Side-chain recognition between a minibinder and a HEAT repeat protein

An exposed tryptophan marked the binding site on the target, a HEAT repeat domain-containing protein from Corynebacterium, sharing a helix with two phenylalanines, an aspartate and a methionine. Its partner was a 64-residue minibinder. All structures and outcomes here were computed, so they are plausible predictions that no experiment has checked.

Target sequence: MNSSTRLRRALAMGTNPQSGDLPMLIEQLGSEPDFFVRDMLTWSLTRHPQAEVYPLLVRALDNPRARAQALHTLSKLGHPDTWAVITPALLHDDDAAVRTTAWRVAVASVPEAEVDDLIAELIGELGRGEVETQRSLSRALASFGPLARDRVQHVAHHAQHALALIDDPDGEDHTHLEFARKVAALGIDSAD

Starting binder: ELDRDEQYRFAERYFPPEDWPRIRRVFDQLFDYYGDSDDDDEPGRDFWDPNSPLFRQIIYALAQ

Backbone model:
Amino acid sequence: MNSSTRLRRALAMGTNPQSGDLPMLIEQLGSEPDFFVRDMLTWSLTRHPQAEVYPLLVRALDNPRARAQALHTLSKLGHPDTWAVITPALLHDDDAAVRTTAWRVAVASVPEAEVDDLIAELIGELGRGEVETQRSLSRALASFGPLARDRVQHVAHHAQHALALIDDPDGEDHTHLEFARKVAALGIDSAD
Amino acid sequence: ELDRDEQYRFAERYFPPEDWPRIRRVFDQLFDYYGDSDDDDEPGRDFWDPNSPLFRQIIYALAQ
């Protein structure tokens, strides 16, 4: 069956949702190679009652092949317990598609009381992965605005200190002063 | 961006008038599905764009 036929089937199942379609829709999330067909599977699943779909999607997270699309579907479903699904394992998953999806879902669903802990988890991902993964992280942190600023700045200062020691290993006792003087003397602040 | 009436008219150009209620119903649901995302990484942000691969594939699938 080609991708155009699979797309038509997914559209038909979303247009006229039948509860008997749910097992096939969930199974196909984990096996569908075509990006657009997967997105229409997600749409079709959102056409069913949340109470029926949510537990199936949570279970689908156990399948690595379905995990990213199941997370995405949870975000579109809008279930009130979506935050409870987000774990450190998902936020730090080896698969960039999984962890970037988890970051996006986490930002959209995090309760105010949990924001500081989420920012700490996201900061742990700084520097990891390809440029596009890093851009997704930057957007996730930026969505918190001032709440993330001081923690991100602290990590940046730590990285600058590590670079100073790499460049001058014998300067350990006065590195913070020497680095600050070099930055001021060179006017590097104007570049930022 | 396009409002719903513009979206309906754009999609309806590919179908005879007897199909328009069905097409509007599908696109209503897709608009609600895609229109809530403001994430640049979200797939289908431009589903209403006739140059979009997603829009073209949906039209072909619906045209029977």
């Amino acid at each position: 069956m080609n991708s155009s036929t699979r797309l038509r089937r997914a559209l038909a199942m979303g247009t006229n949702p039948q509860s008997g379609d749910l097992p096939m829709l969930i199974e196909q999330l984990g096996s569908e190679p075509d990006f657009f067909v997967r997105d229409m599977l997600t749409w079709s699943l959102t056409r069913h009652p949340q109470a029926e779909v949510y537990p199936l999607l949570v279970r689908a997270l156990d399948n690595p092949r379905a995990r990213a699309q199941a997370l995405h579907t949870l975000s579109k479903l809008g279930h009130p317990d979506t935050w409870a699904v987000i774990t450190p394992a998902l936020l730090h998953d080896d698969d960039a598609a999984v962890r970037t999806t988890a970051w996006r879902v986490a930002v959209a669903s995090v309760p105010e009381a949990e924001v500081d802990d989420l920012i700490a988890e996201l900061i742990g991902e700084l520097g990891r992965g390809e440029v596009e993964t890093q851009r997704s992280l930057s957007r996730a942190l930026a969505s918190f605005g001032p709440l993330a600023r001081d923690r991100v700045q602290h990590v940046a200062h730590h990285a600058q200190h590590a670079l100073a020691l790499i460049d001058d290993p014998d300067g350990e006792d006065h590195t913070h002063l020497e680095f600050a003087r070099k930055v001021a003397a060179l006017g590097i602040d104007s570049a930022d | 961006e396009l409002d719903r009436d513009e979206q309906y008219r754009f999609a309806e150009r590919y179908f005879p008038p007897e199909d328009w209620p069905r097409i509007r119903r599908v696109f209503d649901q897709l608009f609600d599905y895609y229109g809530d995302s403001d994430d640049d990484d979200e797939p289908g942000r431009d589903f209403w764009d006739p140059n979009s691969p997603l829009f073209r594939q949906i039209i072909y699938a619906l045209a029977q």

Each candidate carried one or more replacements in the template, the best binder up to that point, and was compared with it.

(1) Y33H scored below the template. The tyrosine, in binder helix 2, had lain against target T42, W43 and K76 and hydrogen-bonded to target D39. With histidine, no reliable binding arrangement emerged, perhaps because the smaller, more polar ring covered this surface poorly.

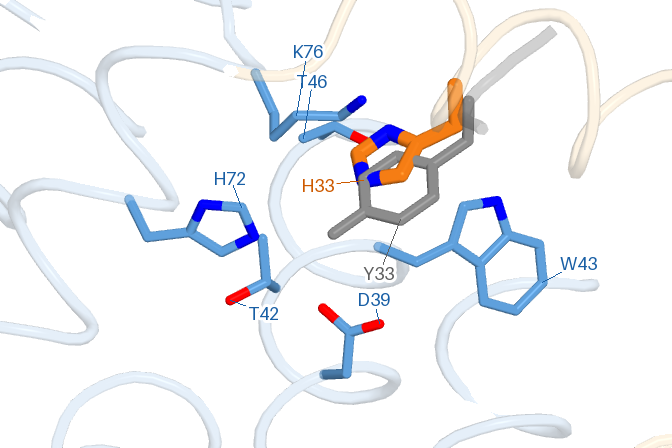
Y33H laid onto the template's pose near target D39, W43 and K76, with the old side chain gray, the new one orange and target residues blue. The close-ups each come from a single predicted structure, whose polar contacts are dashed; the text goes by what most predictions agree on, which may be fewer bonds.

(2) A61D, in helix 4, also scored below the template. Alanine had rested on target L7 and R8, whereas aspartate left the binder's placement uncertain. The cost of burying a carboxylate beside leucine probably outweighed any attraction to the arginine.

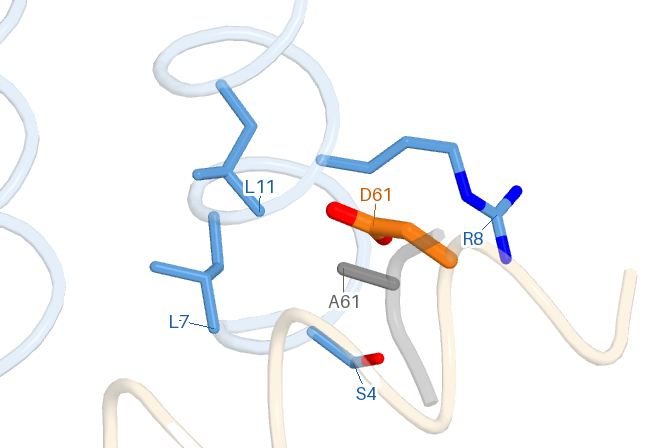
A61D laid onto the template's pose near target L7 and R8.

(3) With L54F, the candidate scored above the template and succeeded it. Both side chains reached from helix 4 to target F36, but an aromatic ring may have matched that phenylalanine better. Elsewhere, binder D41 switched its salt bridge from target R139 to R104, and binder Y33 lost its hydrogen bond to target D39, suggesting that this bond was dispensable.

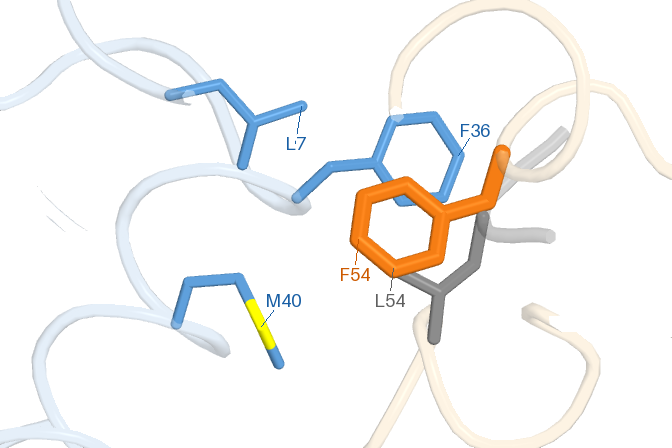
L54F beside target L7, F36 and M40.

(4) P43L scored far below the template. The helix 3 proline had sat against target F35, F36 and D39, and the leucine variant could not be placed with confidence. A likely explanation was too little room for a longer, branched side chain.

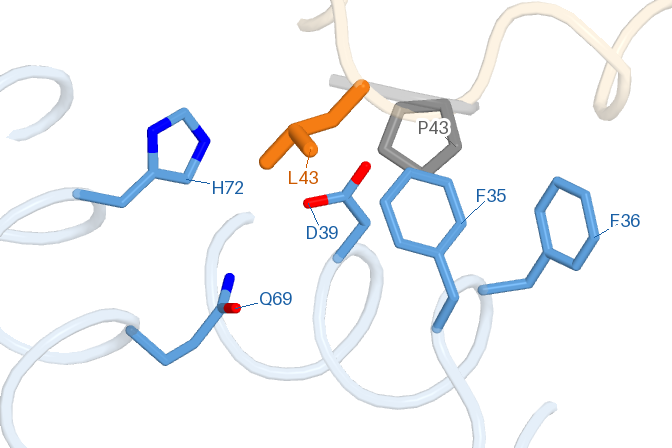
P43L beside target F35, F36 and D39.

(5) Q29L, in helix 2, scored above the template and was carried forward. Leucine kept glutamine's contacts with target W43 and R47 and added T15, whose backbone also gained a hydrogen bond from binder R25. A nonpolar side chain plausibly suited the tryptophan ring and the threonine methyl group, although binder R25 now lay near the like charge of target R47.

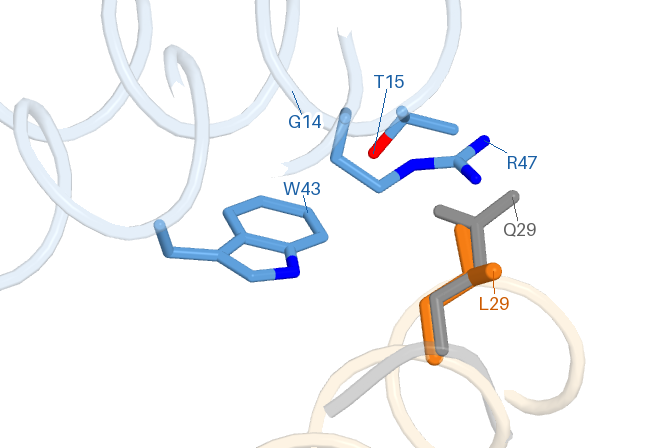
Q29L beside target T15, W43 and R47.

(6) The combination L30W/Y34R/P43M/I58A scored far below the template. Binder L30 had contacted target M40 and W43, and binder Y34 had touched M40 while hydrogen-bonding to target D39. The proline had met target F35 and D39, and the isoleucine had only grazed L7 and L11. No dependable complex was predicted afterward. Crowding at binder positions 30 and 43 was possible, but no single replacement could be blamed.

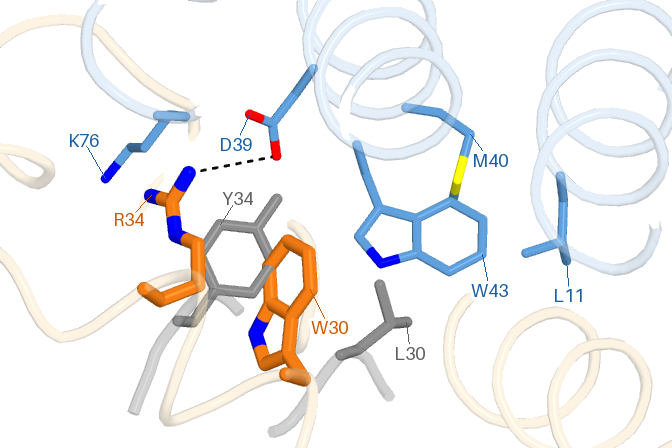
L30W/Y34R beside target D39, M40 and W43.

(7) R25S/D39Y/P43K/I58M scored below the template. Serine gave up the arginine's hydrogen bonds to target T15 and N16. In the loop, binder D39 had formed a salt bridge with target R104, whereas tyrosine leaned on target H72 and K76. Lysine kept the proline's contact with target F35 but not D39, and methionine remained marginal. The lost polar pairings may have mattered, though their effects were not separated.

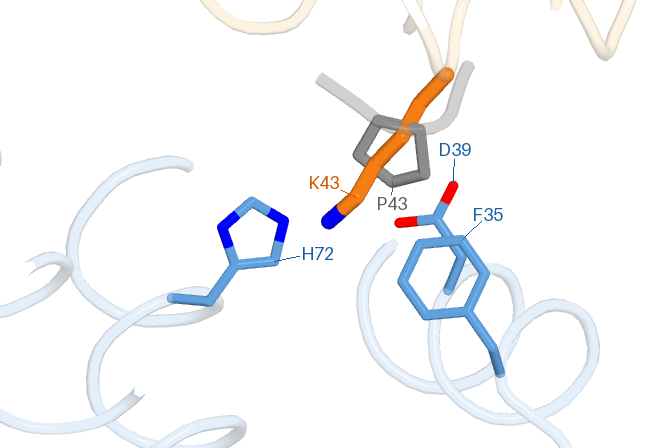
P43K beside target F35, D39 and H72.

(8) L30Y scored far below the template. Leucine had fitted against target M40 and W43 from helix 2, and tyrosine left no convincing docked arrangement. The site probably could not accommodate a large, rigid ring, a reading consistent with the earlier candidate containing L30W.

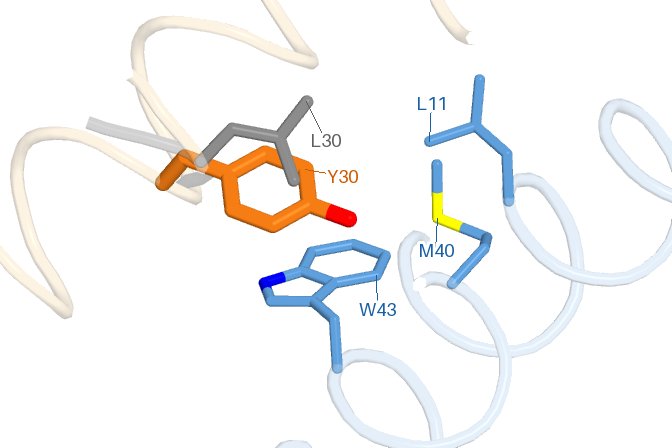
L30Y beside target L11, M40 and W43.

(9) I58V scored about level with the template and was not kept. Isoleucine and valine alike only brushed target L7 and L11 from helix 4, so removing one carbon apparently cost little.

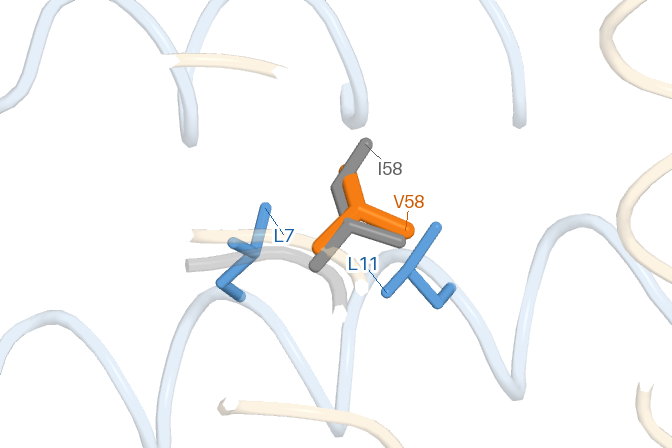
I58V beside target L7 and L11.

(10) The candidate bearing L29P/Q57R/I58V/Q64A scored below the template. Arginine added a hydrogen bond to target S3, a salt bridge with D34 and contact with L7, while valine settled against target L11. However, proline lost the leucine's contact with target T15, alanine lost a hydrogen bond to target S4, and binder R25 released the T15 backbone. Proline, which lacks a backbone amide hydrogen, may have disturbed helix 2, but it was not tried alone.

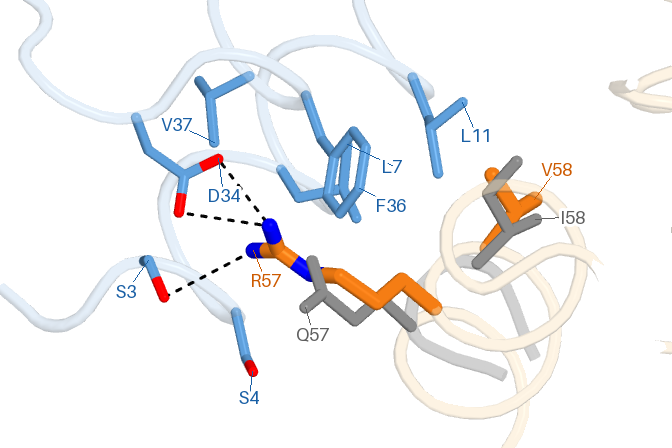
Q57R/I58V beside target S3, L7, L11 and D34.

(11) P43G scored much the same as the template, which stayed in place. Glycine made only glancing contact with target F35 and D39. Nearby, binder D41 took over from E42 as the partner of target K76, and binder D39 lost its salt bridge with target R104. Set against P43L, this suggested that the position tolerated empty space better than added bulk.

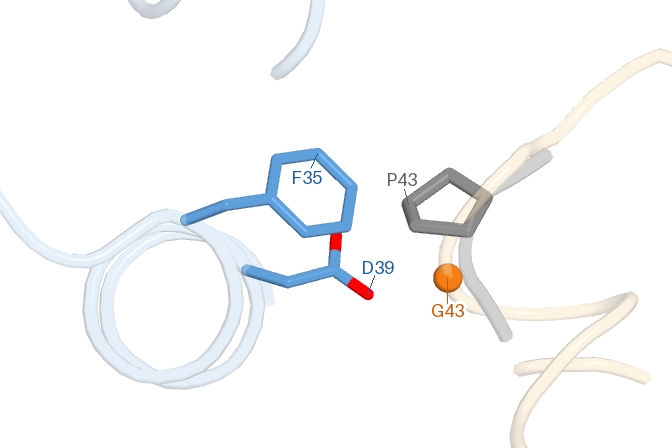
P43G beside target F35 and D39.

(12) P53A likewise scored on a par with the template and was set aside. Alanine preserved the contact from helix 4 to target F36, so the proline ring did not appear essential.

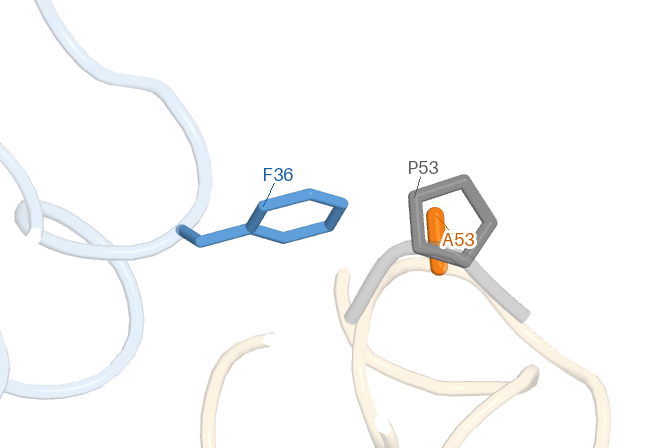
P53A beside target F36.

(13) L29E scored far below the template. Leucine had covered target T15, W43 and R47, but with glutamate the binding mode became unclear. Although pairing with R47 was conceivable, a charge against the tryptophan was probably costly. The starting glutamine, similar in size but neutral, had been accommodated there.

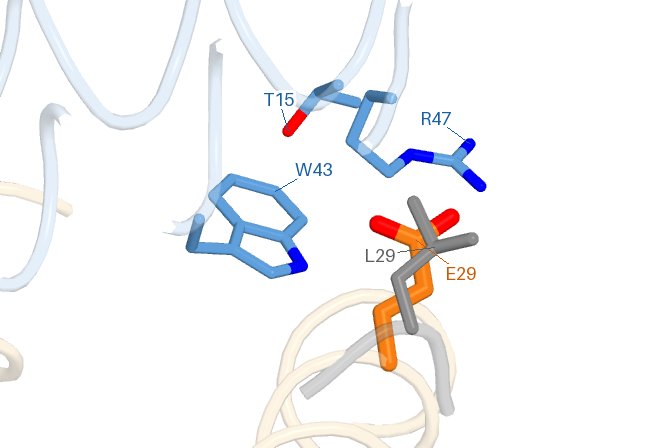
L29E beside target T15, W43 and R47.

(14) E42D, in helix 3, scored roughly even with the template and was not adopted. The shorter acid retained the salt bridge with target K76 while approaching the negative charge of target D39, at no evident net cost.

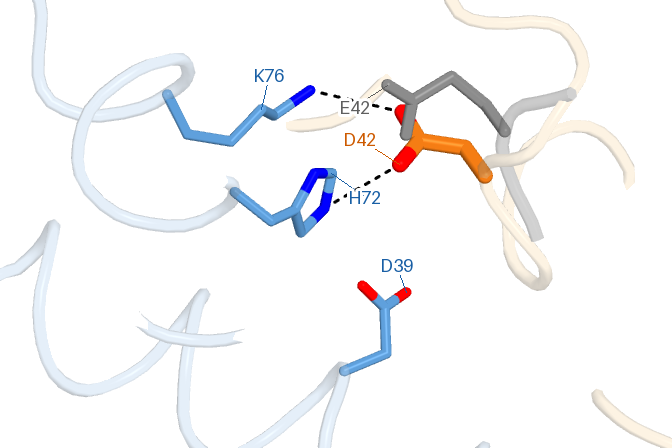
E42D beside target D39, H72 and K76.

(15) D40Y/P43G/D46A/Q57R scored above the template, and all four replacements were kept. Neither aspartate had engaged the target consistently. In their place, the loop tyrosine lay against target R104 and R139, and the helix 3 alanine met target F36. Glycine again only skimmed target F35 and D39. Where glutamine had simply touched F36, arginine hydrogen-bonded to target S3 and paired with D34. Binder D41 replaced E42 opposite target K76, while a salt bridge to target R104 and a hydrogen bond to target S4 disappeared. The added packing and charge pairing plausibly outweighed these losses, but credit belonged to the set: P43G alone had been neutral, and Q57R had also appeared in a losing candidate.

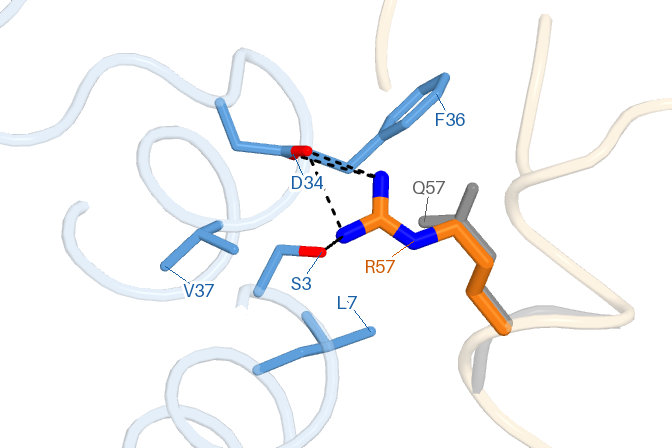
Q57R beside target S3, D34 and F36.

(16) G44A scored above the template and was retained. Neither residue held a lasting contact with the target, and the only gain was between binder I58 and target L11, so the contacts did not readily explain the result. Alanine favors helices more than glycine does and may have steadied helix 3.

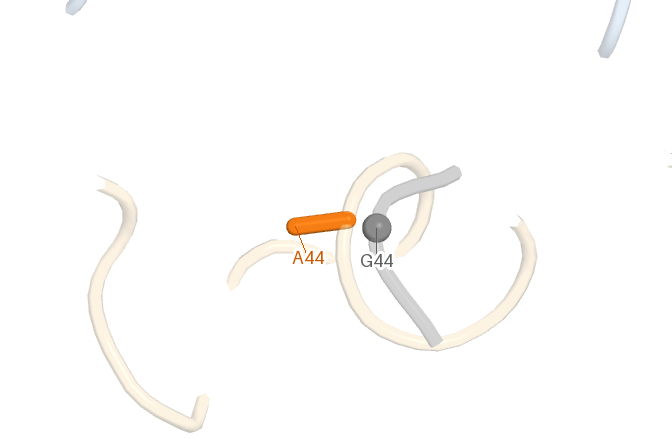
G44A, with no target residue close enough to be drawn.

The best design overall carried Q29L/D40Y/P43G/G44A/D46A/L54F/Q57R. It scored far above the starting binder, and its interface was predicted with confidence.

Final binder: ELDRDEQYRFAERYFPPEDWPRIRRVFDLLFDYYGDSDDYDEGARAFWDPNSPFFRRIIYALAQ

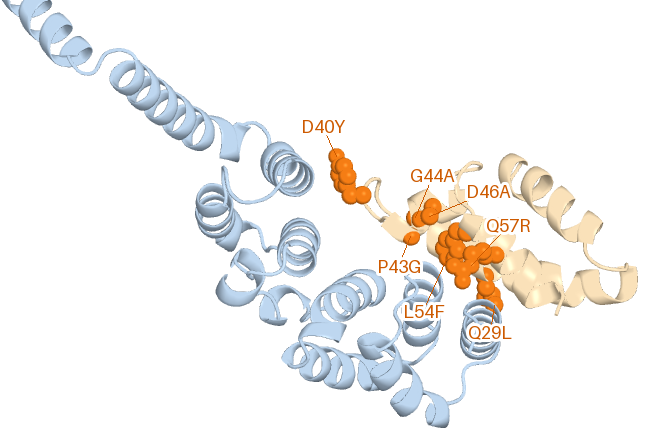
The whole final complex, with the target pale blue, the binder pale orange and side chains that differ from the start as orange spheres.

The predictions favored a binder that covered two neighboring nonpolar patches. Around target W43 and M40, this meant leucines at binder positions 29 and 30 and tyrosine at 33, with binder Y34 hydrogen-bonding to target D39. Around target F36, it meant phenylalanine at binder position 54, supported by proline or alanine at 53. Compact residues suited three other binder positions: proline or glycine at 43, and alanine at 44 and 61. Binder Y40 against the target's arginines, A46 against its F36 and R57 opposite its D34 were favored as part of a group. Modest shortening at binder positions 42 and 58 made little difference.

The changes to avoid, by the same predictions, were an acid at binder position 29 or 61 even with a target arginine nearby, histidine at 33, a large aromatic ring at 30 and added bulk at 43.